The target is a DUF1508 domain-containing protein from Pseudomonadota.
Target sequence: MPATFELKTNDDNQYLFNFLNSKGELILMSSEYDNREDAVQAIKEVRTGSLMSNQIAAGKVPEGDMFFVIKDTTGSIIVKSVLYNSAMVFDNALHTVKDNACVAEIVDLTA
Starting binder, a 74-residue minibinder: NKLKYLKVTIKFEGGKLTLIIKTDKGEIVKEAENLPEPEPYEFESDSDKEVSERTVKFYIMLFNQIAKKLRERQ

Co-folded model of the target and the binder:
């Protein structure tokens, strides 16, 4: 199973997407969008941004957990990763995104 | 919708995690209390560029994830 974007709706009929690795583990989370087209456009921006080192930023949280974000060209965050408590797991997740997000297919679960 | 500026502080001290977001449209403060007491932590981020209001949602999401992680620690 390759890495994928999952497009889905929440209980309020807002659209959101997640990026999952080949094991189905969550790496990236979006915010909510009022319509499907905006969510799909954001996926396209994640694909492009995943290729641009200046659009990826990392951070740390209490007790040293790490996360990263992908930004659009204006500097606005498009997606944020889950928290990682190991540098090795963080690095693997980041490499997975950089290697696979640009070509990951959309699994549309909104139907 | 765009914000003209965004200043974010996330602070953990004395078992309390605090999020402060200051924007040109107002201020948001969130707190989570009675957390296990790891070492003190402070994070600050500023944007000198116009950013989407959606960025606020990501900092709130980050705050909630940190609080959850701290509560779930042994």
Structures and verdicts on binding alike are computed here, and nothing has been measured.

I28K and T55D are made together on the starting design, which serves as the reference. The calculation sees no real difference in binding, so the reference stays. Ile28, on a binder strand, has no steady contact with the target, and neither does Lys28. Thr55, on the binder's helix, packs on target Ile77; Asp55 does too, and adds packing on target Ser76 and a hydrogen bond to the backbone of Ile77. Next to it, binder Arg54 gives up hydrogen bonds to target Ser31 and the backbone of Glu32, along with packing on Tyr33, and gains a salt bridge with target Asp72 and a hydrogen bond to the backbone of Ile77. Gains and losses probably cancel.

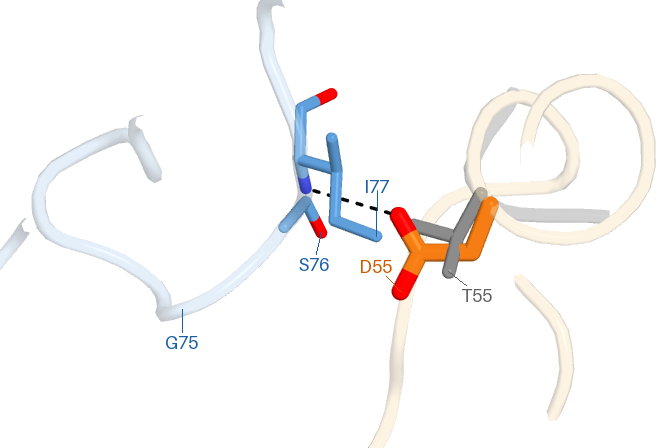
Close-up of T55D, with the old side chain in gray, the new one in orange and target residues Gly75, Ser76 and Ile77 in blue. The close-ups each come from a single predicted structure, whose polar contacts are dashed; only those that persist from model to model count as bonds in the text.

P38T is a single substitution in a binder loop. It is predicted to boost binding, and the variant becomes the reference. Pro38 packs on target Glu63. Thr38 keeps that packing and adds a hydrogen bond to the same residue. The likely reason is polarity: threonine has a hydroxyl group to offer the charged glutamate, where proline's side chain has only carbon and hydrogen.

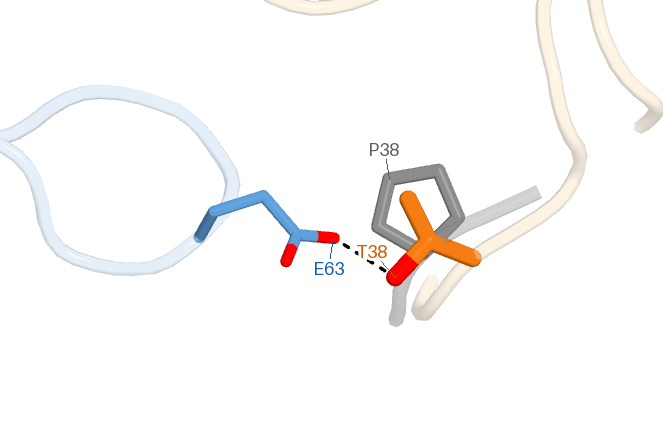
Close-up of P38T beside target Glu63.

Q65N shortens a side chain on the binder's helix while keeping its amide. The variant is predicted to bind about as well as the reference, which is retained. Gln65 hydrogen-bonds to target Lys80 and packs on target Leu83, and Asn65 does both as well. Binder Thr55 also picks up a hydrogen bond to the backbone of target Ile77, with no visible benefit. With the same chemistry facing the same two residues, an even result is unsurprising.

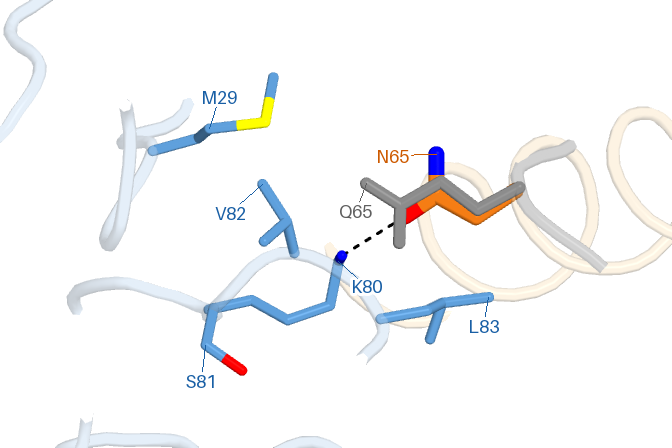
Close-up of Q65N, with target residues Met29, Lys80, Ser81, Val82 and Leu83.

K49Y and K57Y put two tyrosines in place of lysines, one in a loop and one on the helix. By the calculation this variant is level with the reference, and it is not carried forward. Position 49 sits at the edge of the interface: Lys49 only grazes target Thr74, and Tyr49 only grazes Lys71. Lys57 makes marginal contact with target Ser31 and Glu32, while Tyr57 packs properly on both. Elsewhere, binder Thr38 loses its packing on and hydrogen bond to target Glu63, and binder Tyr41 loses its hydrogen bond to the backbone of target Lys60. The new packing may simply be offset by these losses.

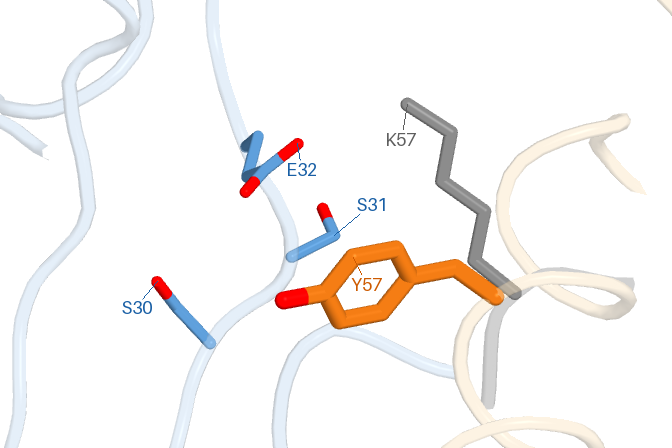
Close-up of K57Y, with target residues Ser30, Ser31 and Glu32.

K49N, T55Y and M61I are combined in one variant. It is strongly disfavored by the calculation, and the reference is unchanged. In the reference, Lys49 is peripheral, Thr55 packs on target Ile77, and Met61 packs on target Met29 and Lys80. With the three substitutions in place, the binder can no longer be positioned on the target with any confidence, so there are no new contacts to compare. Tyrosine is much bulkier than threonine, and crowding at position 55 is one possible cause, but the trial cannot separate the three.

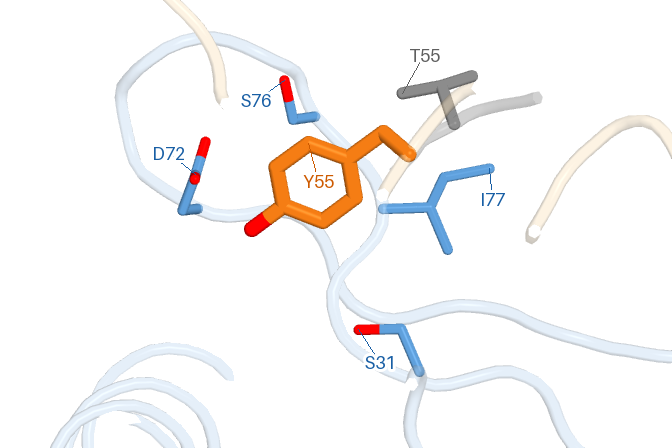
Close-up of T55Y, with target residues Ser31, Asp72, Ser76 and Ile77.

Q65E returns to the helix position facing target Lys80, this time exchanging the amide for an acid of nearly the same size. The variant is predicted to bind more tightly and becomes the reference. Gln65 hydrogen-bonds to Lys80; Glu65 forms a salt bridge with it, and the packing on target Leu83 remains. Opposite charges most likely account for the gain. Binder Thr55 again hydrogen-bonds to the backbone of target Ile77, but the same contact appears with Q65N, where it brings no improvement.

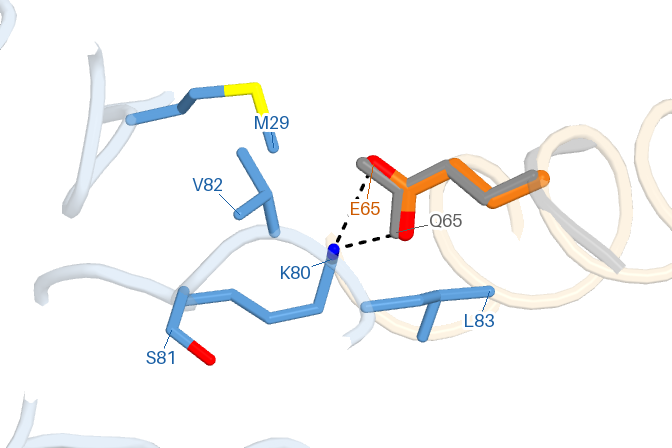
Close-up of Q65E, with target residues Met29, Lys80, Ser81, Val82 and Leu83.

K2P and E65Y are made together. The pair is predicted to diminish binding severely, and the reference stands. Lys2, in a loop near the binder's start, has only slight contact with target Thr74 and Ser76. Glu65 holds the salt bridge with target Lys80 and packs on target Leu83. The variant has no reliable predicted placement, so what Pro2 and Tyr65 would touch is unknown. Tyrosine carries no negative charge to pair with Lys80, which may contribute, though K2P is not ruled out.

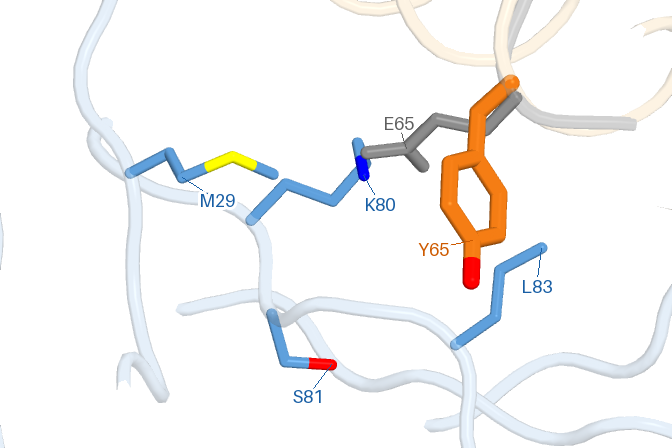
Close-up of E65Y, the variant laid onto the earlier design's pose, with target residues Met29, Lys80, Ser81 and Leu83.

F58Y, L62R and R73H all fall on the binder's helix. Together they are predicted to bind far more weakly, so the reference is kept. Phe58 packs on a broad patch of the target: Ser30, Ser31, Ile77, Ile78, Val79 and Lys80. Leu62 packs on target Phe67 and Lys80, and Arg73 pairs with target Glu63. Once all three change, the prediction gives no dependable complex. L62R would set a positive charge where leucine meets Phe67 and Lys80, a plausible problem, but the blame cannot be assigned to one substitution.

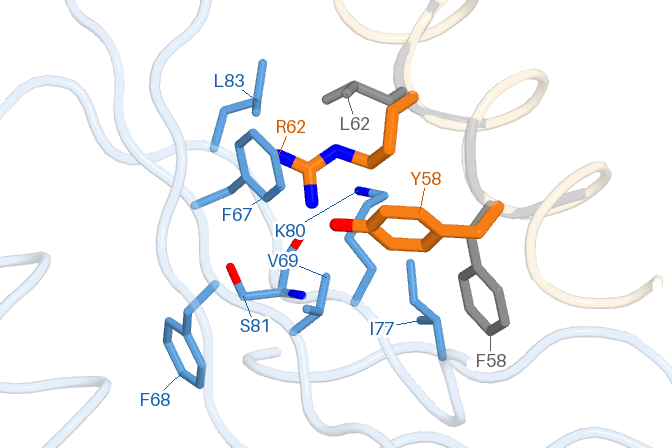
Close-up of F58Y and L62R, the variant laid onto the earlier design's pose, with target residues Phe67, Phe68, Val69, Ile77, Lys80, Ser81 and Leu83.

R54P and R73K change two arginines of the helix. The calculation strongly disfavors the pair, and the reference remains. Arg54 packs on target Ser31 and Tyr33 and hydrogen-bonds to Ser31 and to the backbone of Glu32; Pro54 merely brushes Ser31. Lys73, by contrast, retains both the packing on and the salt bridge with target Glu63 that Arg73 makes. Binder Thr55 and Lys57 also lose contacts with Ile77 and Ser31. The contacts point toward R54P, since proline has no charged group to replace arginine's, but neither substitution is tested alone.

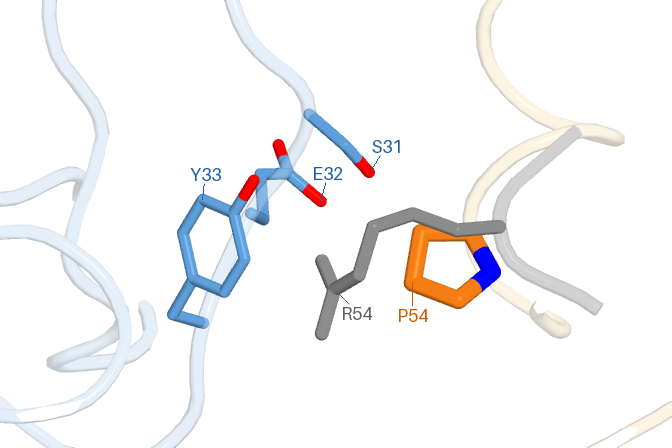
Close-up of R54P, with target residues Ser31, Glu32 and Tyr33.

Y41W and R54F are paired, one on a strand and one on the helix. This variant is predicted to bind much more weakly, and the reference does not change. Tyr41 packs on target Lys60, Val61 and Pro62 and hydrogen-bonds to the backbone of Lys60, while Arg54 reaches target Ser31, Glu32 and Tyr33. No trustworthy arrangement emerges for Trp41 or Phe54. Phenylalanine cannot replace arginine's charge or hydrogen bonds, a likely handicap, but the share due to Y41W is unknown.

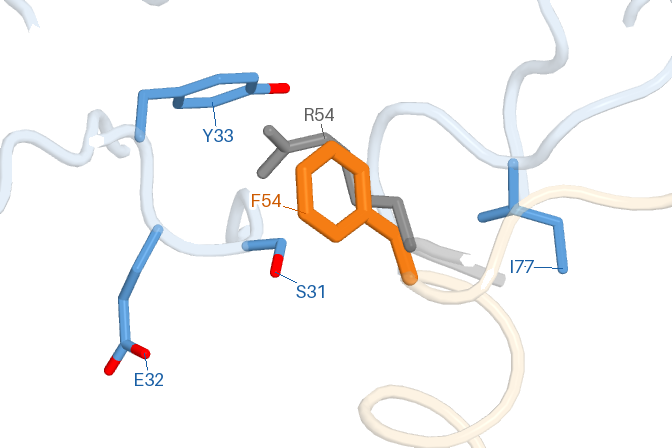
Close-up of R54F, with target residues Ser31, Glu32, Tyr33 and Ile77.

E50G is a lone substitution in a binder loop. It is heavily disfavored by the calculation, and the reference holds. Glu50 has only marginal contact with target Thr74, and Gly50 has none that lasts. The changes lie nearby: binder Ser52 swaps a backbone hydrogen bond to target Ser76 for one from its side chain, and binder Arg54 leaves Ser31 for a salt bridge with target Glu45. Binder Phe43 also gains packing on target Phe67. These contacts do not explain so large a drop.

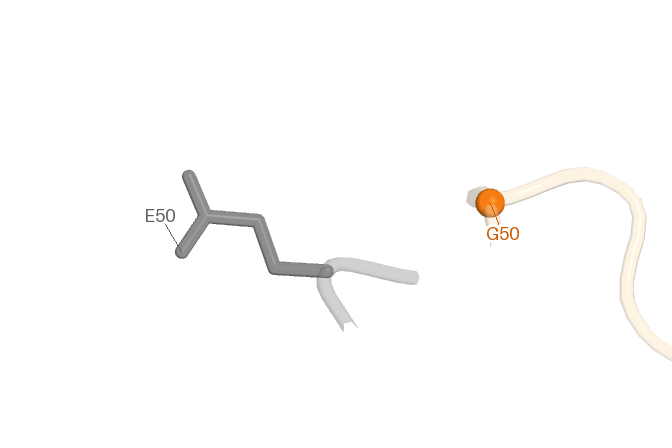
Close-up of E50G, the old binder laid onto the new pose, with no target residue close enough to be drawn.

E50G and F58I are made together on the same reference. The combination is predicted to boost binding and becomes the reference. Ile58 packs on target Ile77, Val79 and Lys80, dropping Phe58's contacts with Ser30, Ser31 and Ile78. Ser52 and Arg54 shift much as they do with E50G alone, and Arg54 also hydrogen-bonds to target Tyr33. Since E50G by itself is so unfavorable, F58I makes the difference when Gly50 is present; its effect beside Glu50 is untested. Why a smaller side chain with fewer contacts should help is not evident from the contacts.

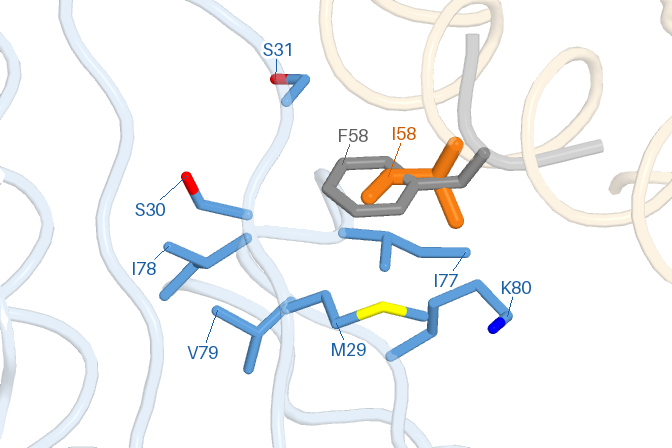
Close-up of F58I, with target residues Met29, Ser30, Ser31, Ile77, Ile78, Val79 and Lys80.

A67L enlarges a helix side chain. Predicted binding is essentially unchanged, and the reference stays in place. Neither Ala67 nor Leu67 has a steady contact with the target, which fits the flat result.

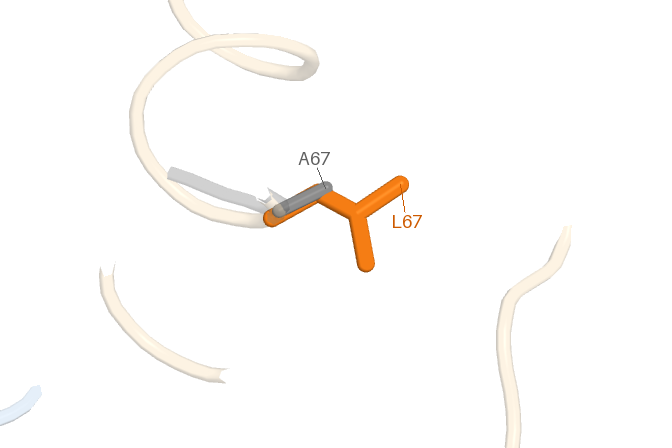
Close-up of A67L, with no target residue close enough to be drawn.

K69E reverses a charge on the helix. Alone, it is predicted to diminish binding drastically, and the reference is retained. Lys69 forms a salt bridge with target Asp65 and packs on both Asp65 and Leu83. With Glu69 the binder has no confidently predicted position. Two negative charges would now face each other, and their repulsion is the probable cause.

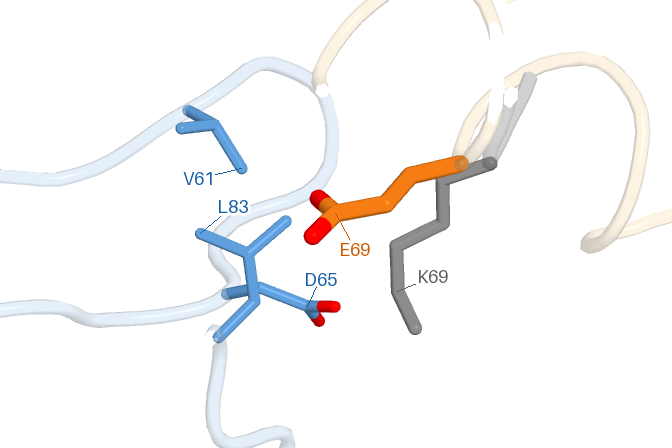
Close-up of K69E, the variant laid onto the earlier design's pose, with target residues Val61, Asp65 and Leu83.

F12Y, T38G and I66A come as a set. The variant is favored by the calculation and becomes the reference. Tyr12, on a strand, packs on target Pro62 just as Phe12 does. Thr38 by now has only slight contact with target Pro62 and Glu63, and Gly38 still grazes Glu63. Ala66 keeps the packing on target Val61 but loses Pro62. Meanwhile the backbone of binder Glu39 gains a hydrogen bond to target Glu63, and Arg54 gains one to the backbone of Ile77. These may help, but the three substitutions cannot be ranked.

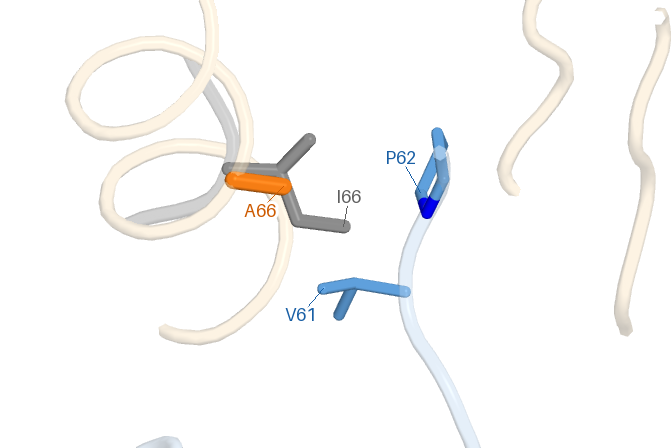
Close-up of I66A, with target residues Val61 and Pro62.

K57L and L70M are two further helix substitutions, made together. They are predicted to bind far more weakly, and the reference is not replaced. Lys57 packs on target Ser31 and hydrogen-bonds to the backbone of Glu32; Leu70 packs on target Glu63. Neither Leu57 nor Met70 keeps a steady contact. The whole binder shifts, costing contacts made by Glu39, Tyr41 and Arg54. Leucine cannot make lysine's hydrogen bond, which may matter, but the effect of L70M is not separated.

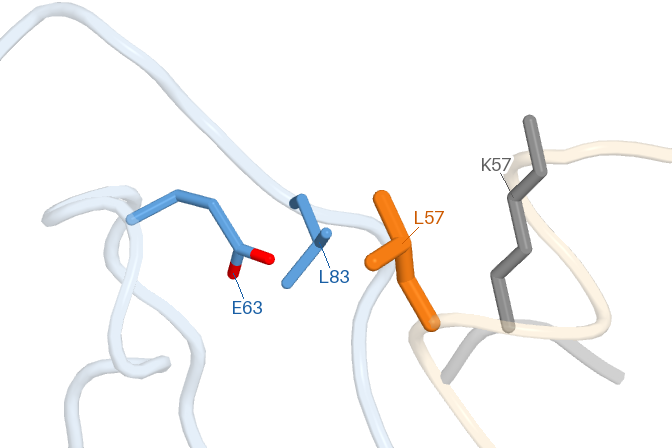
Close-up of K57L, the old binder laid onto the new pose, with target residues Glu63 and Leu83.

The best design overall is the variant with F12Y, T38G and I66A, built on Q65E, E50G and F58I. It is predicted to bind far more tightly than the starting design.
Final sequence: NKLKYLKVTIKYEGGKLTLIIKTDKGEIVKEAENLPEGEPYEFESDSDKGVSERTVKIYIMLFNEAAKKLRERQ

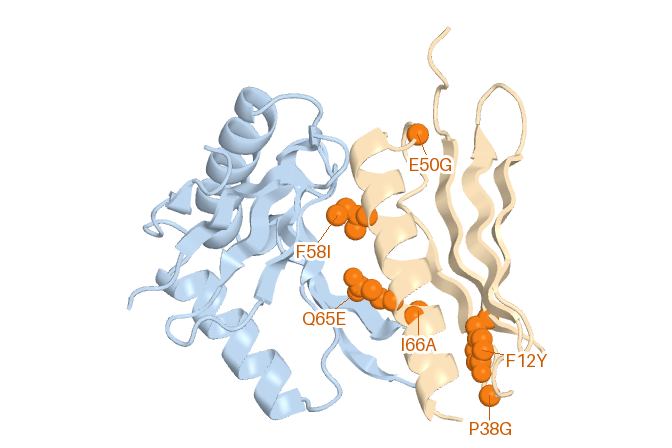
The whole final complex, with the target in pale blue, the binder in pale orange and the side chains that differ from the start as orange spheres.

The predictions favor a helix that matches this target's charges and packs on its hydrophobic residues. The clearest lessons come from single substitutions: an acid at position 65 to pair with target Lys80, where either amide is weaker, and lysine rather than glutamate at 69, close to target Asp65. Arginine at 54 links several target residues, among them Tyr33, Glu45, Asp72 and Ile77; proline and phenylalanine there both appear in strongly disfavored pairs, so it is best kept. A basic residue at 73 suits target Glu63.

Between these charges, Ile58, Met61 and Leu62 supply hydrophobic packing, and Tyr41 adds aromatic packing on target Lys60, Val61 and Pro62. Isoleucine at 58 is supported only together with Gly50, and Gly50 with Phe58 is best avoided. Position 38 is more forgiving: threonine improves on proline, and glycine is acceptable within a favored set. Position 57 tolerates tyrosine in one pair, while leucine appears in a disfavored one. What to avoid, on this evidence, is reversing a charge that faces an opposite one, and, more tentatively, trading Arg54 for an uncharged residue or placing tyrosine at 55 or 65.